# Remodelling a four-helix minibinder against 4a-hydroxytetrahydrobiopterin dehydratase

One glutamate, in a loop leading into a target helix, gives this site its character: a negative charge beside a proline and a largely greasy helical surface. The target is 4a-hydroxytetrahydrobiopterin dehydratase from *Metschnikowia*, and the binder is a 93-residue bundle of four helices.

Target sequence: MKINVPLVANAAKAMRPELEVLSKSALQAELATINNVLPKPYWTVSETSEMAQLKASYTLKNYLKTWEFLNDVAASSYKLKHHPTITTTYNKVDIALTTHDVGNKVTYMDTKLATAIQNVYASKYAQTAPSYAVHTPRFTMNRAFKIIDELTKRD

Starting binder sequence: SEEERRRLEERARRYGRRLSEASEKILEKIRERGGTEDKEKVLRDLEEDFEEFAELLLATPFEFLEENRPEKAREIKRRIREFKRRVEEWERQ

Predicted complex (target, then binder):
């Protein structure tokens, strides 16, 4: 029963939806939203026998812009209380996300941070404008609708 | 495993109930404000409510329900589709 949850307290209190492992349908819905922000689909799922991860690779204009982006990622990570693996070389940033507490699987904690990273890249660093305004009051509604569409498309 | 199945049944029951409650909360707020207030302002005040609703959607074990409780899965899917339709109708007014 070692599943990254304290044995006693979490049985009664651990109905924390953000820590539930995402189903295939849920993950597809989230990826569709994240990858719709810009024309290029930056985010993919990578699965091995040991883990599942969300991954993206970004190329920044130069070294200075790369570190500005890294600071924005750090700010998002801090605000959301979730931490990525970051690998950076000159102007390239590779990001990997997984939730260790649930056995290195992908949860809403991962897709929430991926969304934040993609949105900040799109608004401040990308060479092309986002497909829609990522700071509109309709964003969370449209995201919820996309999840509904993905979950119900086979019905 | 049997314990994993039991855990998924409990998730389905509890997240399904909270999902229904979250959708009802959004519709209630729209009913209270949506006829007289600017839609952009109403949506801005609903951002956290939509975030919670999305979170519950993603946590609900739909694949498990489709395989093990297909009538329940169809019921939940019908309700969330109807929720979307009602919000869209309000937005288009």
């Amino acid at each position: 029963m070692k599943i990254n949850v304290p044995l006693v307290a979490n049985a009664a209190k651990a109905m924390r939806p953000e820590l539930e492992v995402l189903s295939k349908s849920a993950l597809q819905a989230e990826l569709a939203t994240i990858n719709n922000v810009l024309p290029k689909p930056y985010w993919t799922v990578s699965e091995t026998s040991e883990m599942a991860q969300l991954k993206a690779s970004y190329t920044l204009k130069n070294y200075l812009k790369t570190w500005e982006f890294l600071n924005d990622v750090a700010a998002s990570s801090y605000k959301l209380k979730h931490h990525p693996t970051i690998t950076t070389t000159y102007n390239k940033v590779d990001i990997a996300l997984t939730t260790h507490d649930v056995g290195n699987k992908v949860t809403y904690m991962d897709t929430k941070l991926a969304t934040a990273i993609q949105n900040v890249y799109a608004s401040k660093y990308a060479q092309t404008a986002p497909s829609y305004a990522v700071h509109t009051p309709r964003f969370t509604m449209n995201r919820a609708f996309k999840i509904i569409d993905e979950l119900t498309k086979r019905d | 495993s049997e314990e994993e199945r039991r855990r998924l049944e409990e998730r389905a029951r509890r997240y399904g109930r909270r999902l229904s409650e979250a959708s009802e909360k959004i519709l209630e707020k729209i009913r209270e404000r949506g006829g007289t207030e600017d839609k952009e302002k109403v949506l801005r005040d609903l951002e956290e409510d939509f975030e919670e609703f999305a979170e519950l959607l993603l946590a609900t074990p739909f694949e498990f329900l489709e395989e093990n409780r297909p009538e329940k899965a169809r019921e939940i899917k019908r309700r969330i589709r109807e929720f979307k339709r009602r919000v869209e109708e309000w937005e288009r007014q």

The glutamate is target E20. In the starting design, R11 of binder helix 1 forms a salt bridge with it, and Y15 adds a hydrogen bond. Helix 2 supplies most of the hydrophobic contact, with L56 on target P17 and L57 and L58 around I147. Helix 3 places E63 by target S23 and K24, while helix 4 covers F145 and I148.

Structures and outcomes alike are computed by a predictive model, and no experiment has confirmed them. Each variant is compared with the incumbent, the best design so far, and replaces it only if predicted to bind better.

## 1. E55W

The variant E55W changes a helix 2 residue facing target P17 and Y108, and is predicted to leave binding about unchanged. E55 packs on both residues but sits close to E18, a like charge. W55 keeps both packing contacts and removes that clash of charges. The larger aromatic surface apparently adds little beyond what the glutamate already covers. The incumbent stays.

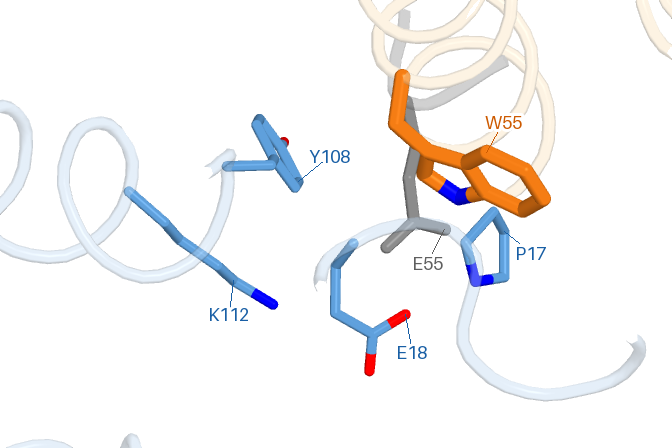
Close-up of E55W, with the old side chain in gray, the new one in orange and target residues P17, E18, Y108 and K112 in blue. Throughout, dashed lines are the polar contacts of just the one model drawn; the text follows the consensus of the predictions, so the two can differ.

## 2. E88I

On helix 4, E88I replaces an acid with a branched hydrophobic residue against target F145. Predicted binding hardly moves, and the incumbent is kept. Both side chains pack on F145. Elsewhere, R14 loses its packing on target M15, and E91 loses its packing on R138 and M141. These losses may offset whatever a greasier contact with F145 offers.

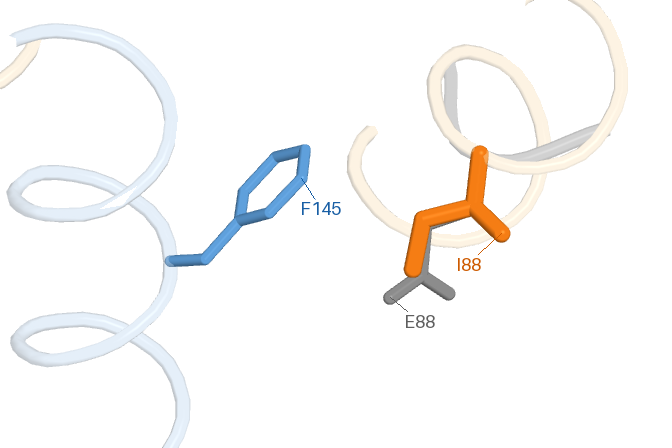
Close-up of E88I, showing the old and new side chains beside target F145.

## 3. E47Q

E47Q swaps a charged side chain for a neutral one of similar size, in the part of helix 2 that faces target T140. The substitution is predicted to make no real difference to binding, so the incumbent remains. E47 only packs on T140, whereas Q47 packs there and hydrogen-bonds to it. Against that, E40 and L43 lose packing on P137, and E63 loses its hydrogen bond to the backbone of S25. The new bond may simply be balanced by these losses.

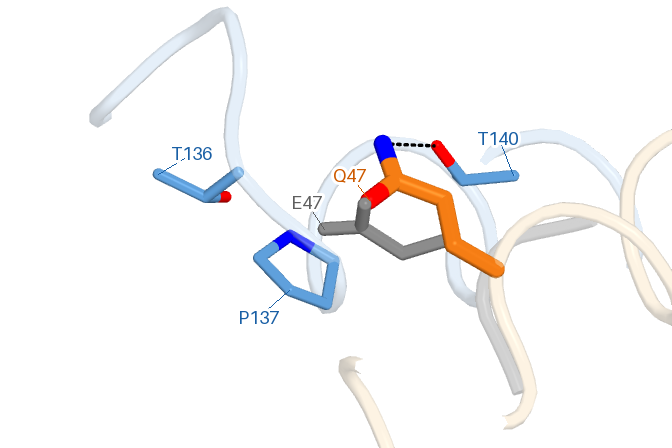
Close-up of E47Q, showing the old and new side chains near target residues T136, P137 and T140.

## 4. S20A+F50L

This variant joins S20A on helix 1 to F50L on helix 2. Together they are predicted to boost binding, and both are carried forward. Position 20 has no steady target contact before or after. At position 50, phenylalanine packs on T140 and M141, while the smaller leucine keeps only M141. Nearby, E47 gains packing on P137 and a hydrogen bond to T140, but E40 and L43 lose P137. The contacts do not clearly explain the gain, and neither substitution can be credited alone.

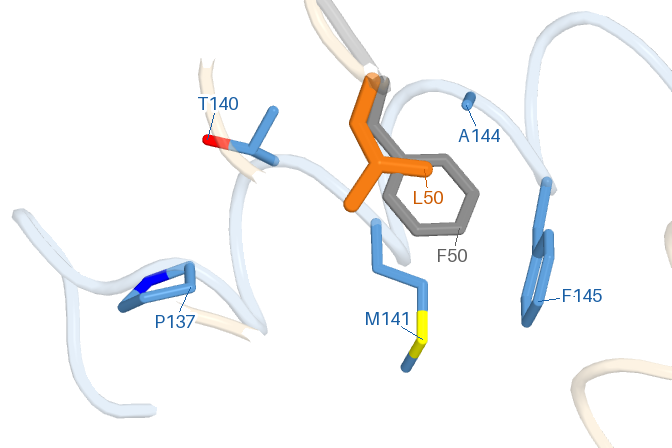
Close-up of F50L, showing the old and new side chains near target residues P137, T140, M141, A144 and F145.

## 5. E55Y

Position 55 now receives a different aromatic residue, E55Y, which is predicted to diminish binding; the incumbent stands. The glutamate's packing on P17 and Y108 disappears, and Y55 makes no steady target contact. E47 also loses its hydrogen bond to T140, although K77 and R81 gain salt bridges with target D155. The lost packing probably matters, since W55 kept it and held level with its own incumbent. Why tyrosine fails to keep it is not evident from the contacts.

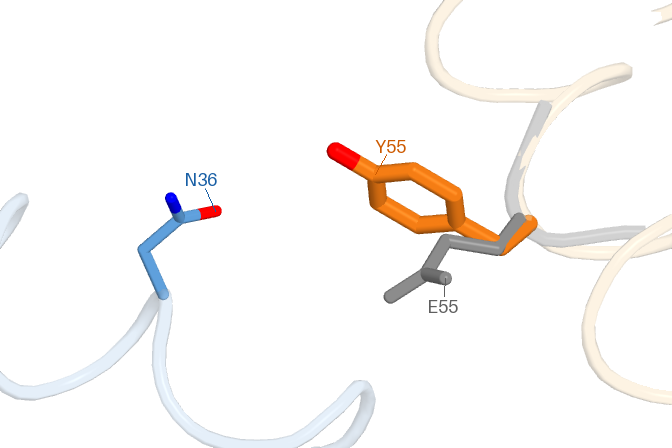
Close-up of E55Y, with the old binder laid onto the new pose and target residue N36 drawn.

## 6. E63D

E63D shortens an acidic side chain on helix 3, where the binder meets target S23, K24 and S25. The change is predicted to boost binding, and D63 joins the incumbent. In the design it replaces, E63 makes only slight contact with S23 and K24. D63 packs on S23 and S25, and its side chain hydrogen-bonds to the backbone of K24 and S25 and to the S25 side chain. The shorter acid seems to fit this polar stretch better while keeping its charge. R11 also gains a hydrogen bond to the backbone of V21.

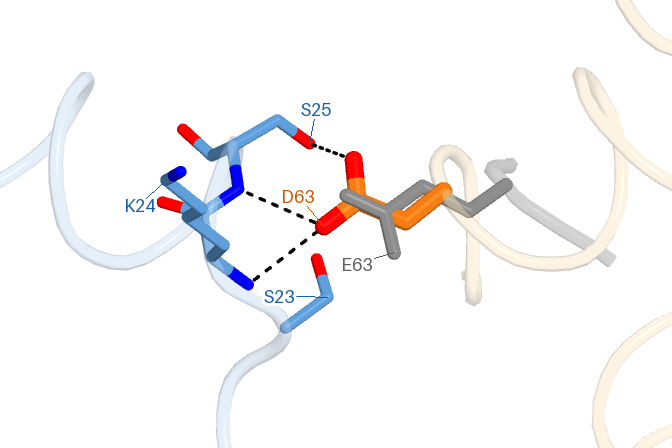
Close-up of E63D, showing the old and new side chains beside target residues S23, K24 and S25.

## 7. D63S

Here the new aspartate gives way to a small, neutral polar residue, D63S. Predicted binding falls sharply, and D63 is retained. The whole set of hydrogen bonds to K24 and S25 vanishes, leaving S63 in marginal contact with S23. On helix 1, Y15 loses both its packing on E20 and its hydrogen bond to it. Being polar is apparently not enough here; the acid's charge and its reach both look important.

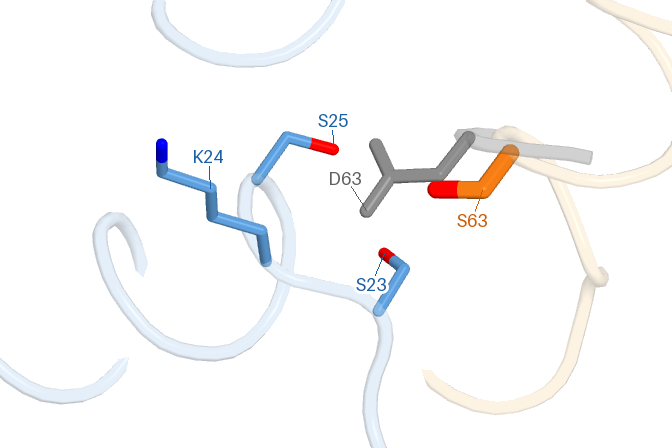
Close-up of D63S, showing the old and new side chains beside target residues S23, K24 and S25.

## 8. R11E

R11E reverses the charge of the helix 1 residue that faces target E20, and is predicted to diminish binding by a wide margin. The incumbent keeps its arginine. R11 packs on E20, forms a salt bridge with it and hydrogen-bonds to the backbone of V21; E11 has no steady contact with the target. Y15 loses its own contacts with E20 as well. The likely reason is repulsion, since two negative charges replace an attractive pair.

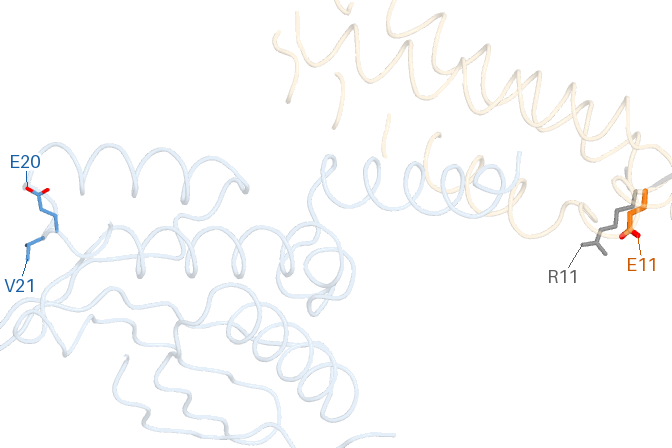
Close-up of R11E, showing the old and new side chains near target residues E20 and V21.

## 9. E55K

A positive charge is tried at position 55 with E55K. It is predicted to boost binding and becomes part of the incumbent. Lysine keeps the glutamate's packing on P17 and Y108, while the like charge near E18 is gone. W55 also relieved that repulsion without a gain, so the benefit plausibly comes from putting a positive charge near E18, though no salt bridge appears in this model. L50 also regains packing on T140 and V87 on M141, while E47 loses its hydrogen bond to T140.

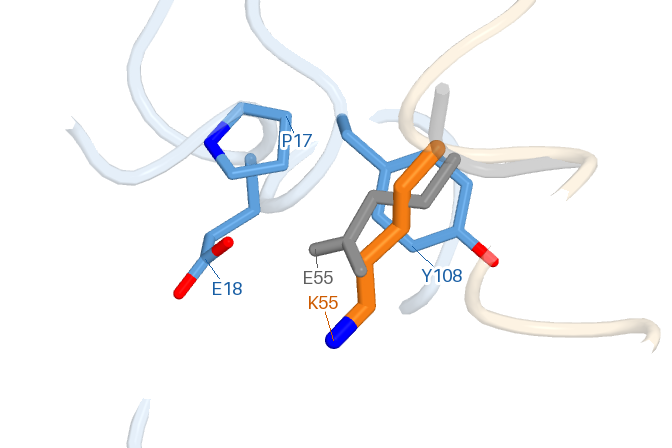
Close-up of E55K, showing the old and new side chains near target residues P17, E18 and Y108.

## 10. D63L

D63L puts a hydrophobic side chain where the aspartate meets S23, K24 and S25. Binding is predicted to be far weaker, and the incumbent is unchanged. L63 touches nothing steadily, and the binder shifts on the target: R11 loses E20 and V21, while E47, L50 and E51 pick up contacts with Y132, P137 and S131 respectively. Leucine's side chain cannot form the aspartate's hydrogen bonds, which probably helped hold the original placement.

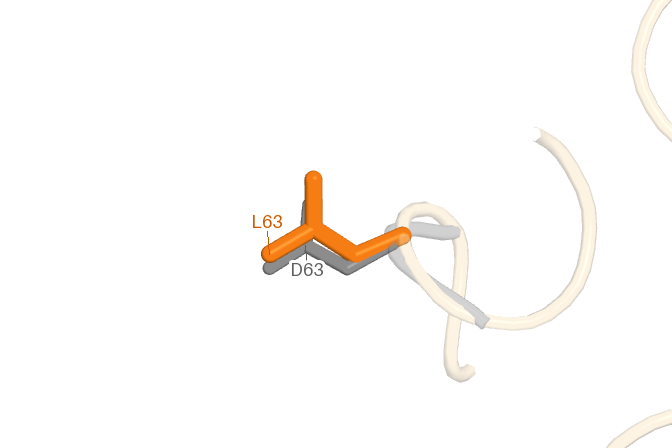
Close-up of D63L, with the old binder laid onto the new pose and no target residue near enough to be drawn.

## 11. L57I

In the hydrophobic stretch of helix 2, L57I exchanges one greasy side chain for another of the same size but different branching. The predicted effect on binding is negligible, and L57 stays. Leucine packs on target I147, I148 and L151; isoleucine keeps only I148. Meanwhile K55 gains packing and a salt bridge with E18, and L50 loses T140. The gain at E18 may compensate for the thinner packing.

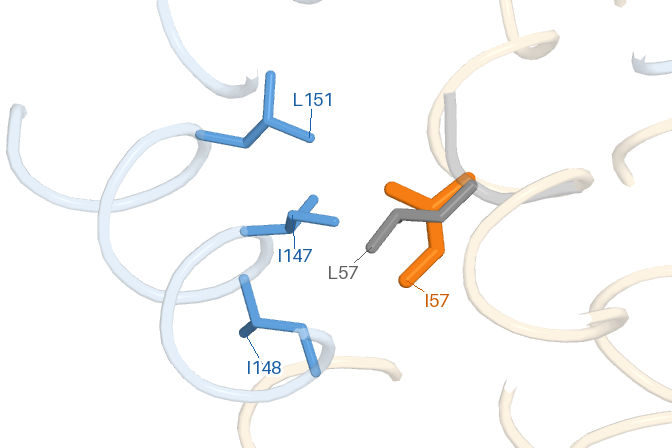
Close-up of L57I, showing the old and new side chains near target residues I147, I148 and L151.

## 12. R14M

R14M replaces a charged residue on helix 1, close to target M15, with a flexible hydrophobic one. Binding is predicted to stay about where it was, so R14 is kept. The arginine has only a glancing contact with M15, and M14 instead packs on target A14. One small contact is traded for another, which fits the flat result.

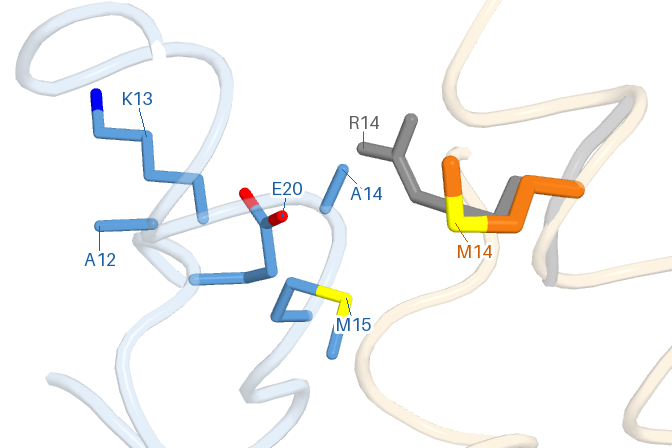
Close-up of R14M, showing the old and new side chains near target residues A12, K13, A14, M15 and E20.

## 13. R18I+K84W

Two basic residues are replaced at once, by R18I on helix 1 and K84W on helix 4. The pair is predicted to diminish binding severely, and neither is carried forward. R18 hydrogen-bonds to the backbone of M15, while K84 packs on F145 and I148 and forms a salt bridge with D149. The variant yields no reliable placement, so its new contacts cannot be read. Neither replacement can make the polar contacts of the residue it displaces, but how the harm divides between them is unknown.

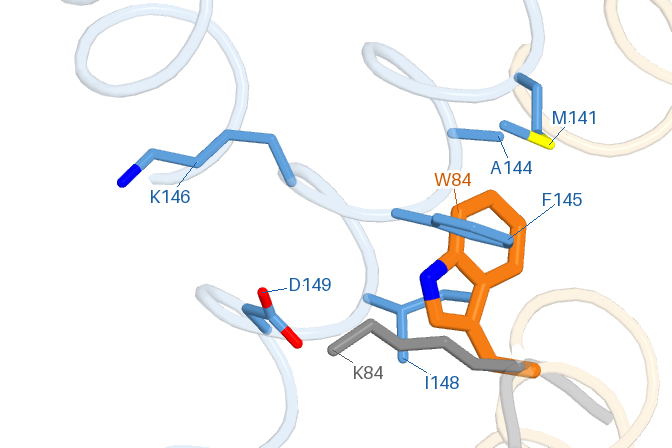
Close-up of K84W, with the variant laid onto the earlier design's pose and target residues M141, A144, F145, K146, I148 and D149 drawn.

## 14. E52L

E52L introduces a hydrophobic residue on helix 2 at the margin of the P17 contact. Predicted binding is essentially level, and the incumbent holds. E52 grazes P17, whereas L52 has no steady target contact. With so little at stake before the change, a small effect is unsurprising.

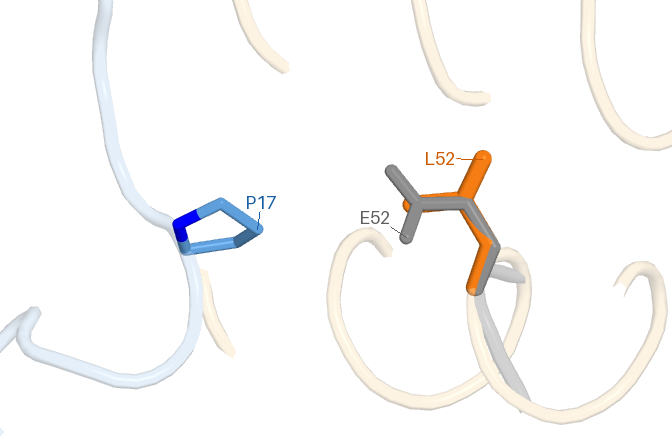
Close-up of E52L, showing the old and new side chains near target residue P17.

## 15. L56D

L56D places a charged side chain in the helix 2 position that packs on target P17. It is predicted to diminish binding greatly, so L56 remains. Aspartate retains only a trace of the P17 contact. K55 gains a salt bridge with E18, but L50 loses T140 and V87 loses M141. A charged group is probably a poor substitute for leucine against a nonpolar proline.

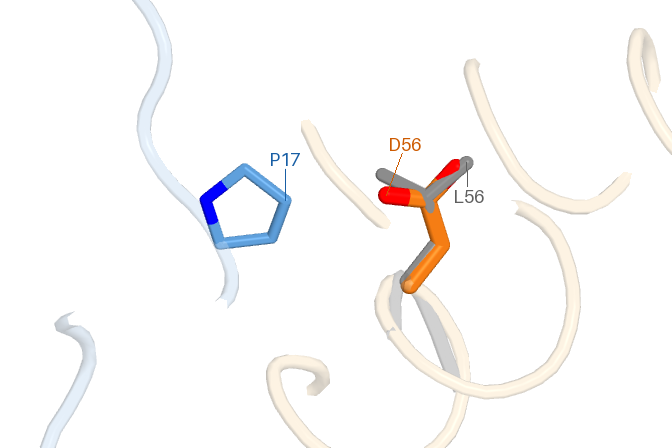
Close-up of L56D, showing the old and new side chains beside target residue P17.

## 16. L57V

Position 57 is trimmed by L57V, which is predicted to leave binding much as it was; the incumbent keeps leucine. The shorter valine has only weak contact with I147 and L151. E47 gains a hydrogen bond to T140 and K55 a salt bridge with E18, while L50 and V87 lose packing. As with I57, gains elsewhere may cover the local loss.

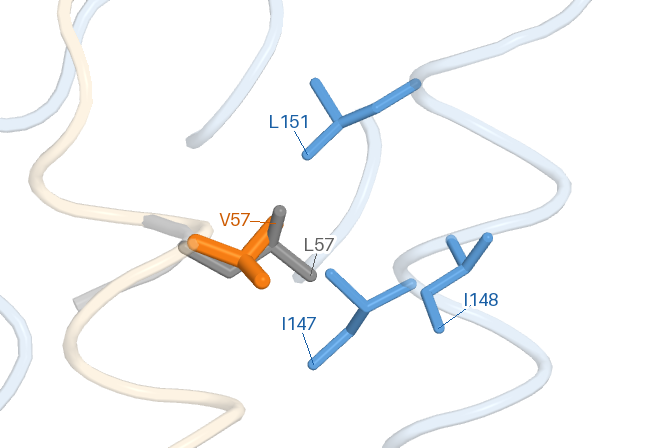
Close-up of L57V, showing the old and new side chains near target residues I147, I148 and L151.

## 17. L50F

L50F restores the starting design's aromatic residue at position 50, now in the improved background. Binding is predicted to be about the same, and L50 stays. Both side chains pack on T140 and M141; F53 gains A144, while V87 loses M141. The site apparently accepts either size. This gives no support for crediting F50L with the earlier joint gain, though the background has changed and S20A was never tried alone.

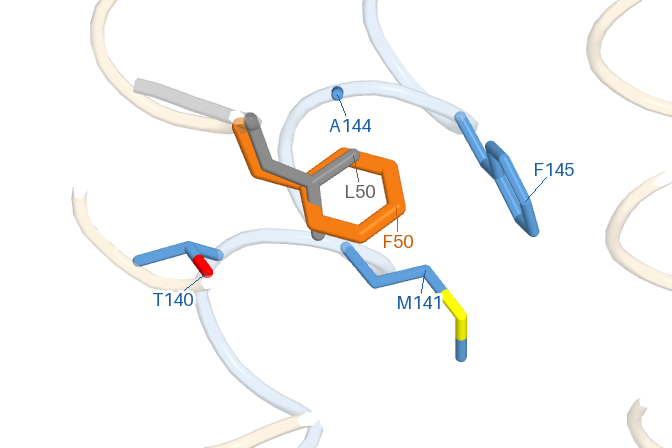
Close-up of L50F, showing the old and new side chains near target residues T140, M141, A144 and F145.

## The best design

The best design is the incumbent that emerged from E55K. It carries S20A, F50L, E55K and E63D, and is predicted to bind far better than the start.

Final binder sequence: SEEERRRLEERARRYGRRLAEASEKILEKIRERGGTEDKEKVLRDLEEDLEEFAKLLLATPFDFLEENRPEKAREIKRRIREFKRRVEEWERQ

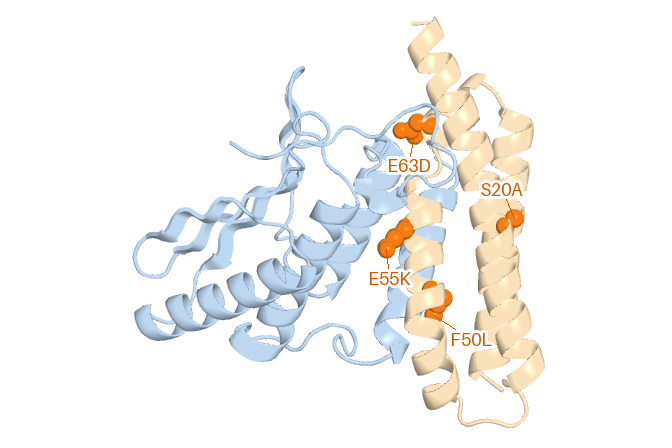
The whole final complex, with the target in pale blue, the binder in pale orange and the side chains that differ from the start as orange spheres.

## What this target wants from a binder

The predictions favor matching charge and polarity along the loop from P17 to S25. Opposite E20, position 11 should stay positive: arginine works there, and glutamate is heavily penalized. Position 63 wants a short acid that can reach K24 and S25. Glutamate is weaker, and serine and leucine are both far worse. Near E18, position 55 favors lysine; tryptophan only matches glutamate, and tyrosine is worse.

Against P17, position 56 needs a hydrophobic side chain, and aspartate should be avoided. Position 57 is more forgiving, since leucine, isoleucine and valine are predicted to perform alike against I147, I148 and L151. Position 50 tolerates leucine or phenylalanine beside T140 and M141.

R18 and K84 are best left alone, with the caution that they were only changed together. Positions 14, 47, 52 and 88 offer little leverage through the substitutions tried. The broader lesson is to protect the polar contacts around E20 and S25 and the greasy contact on P17 before polishing the edges.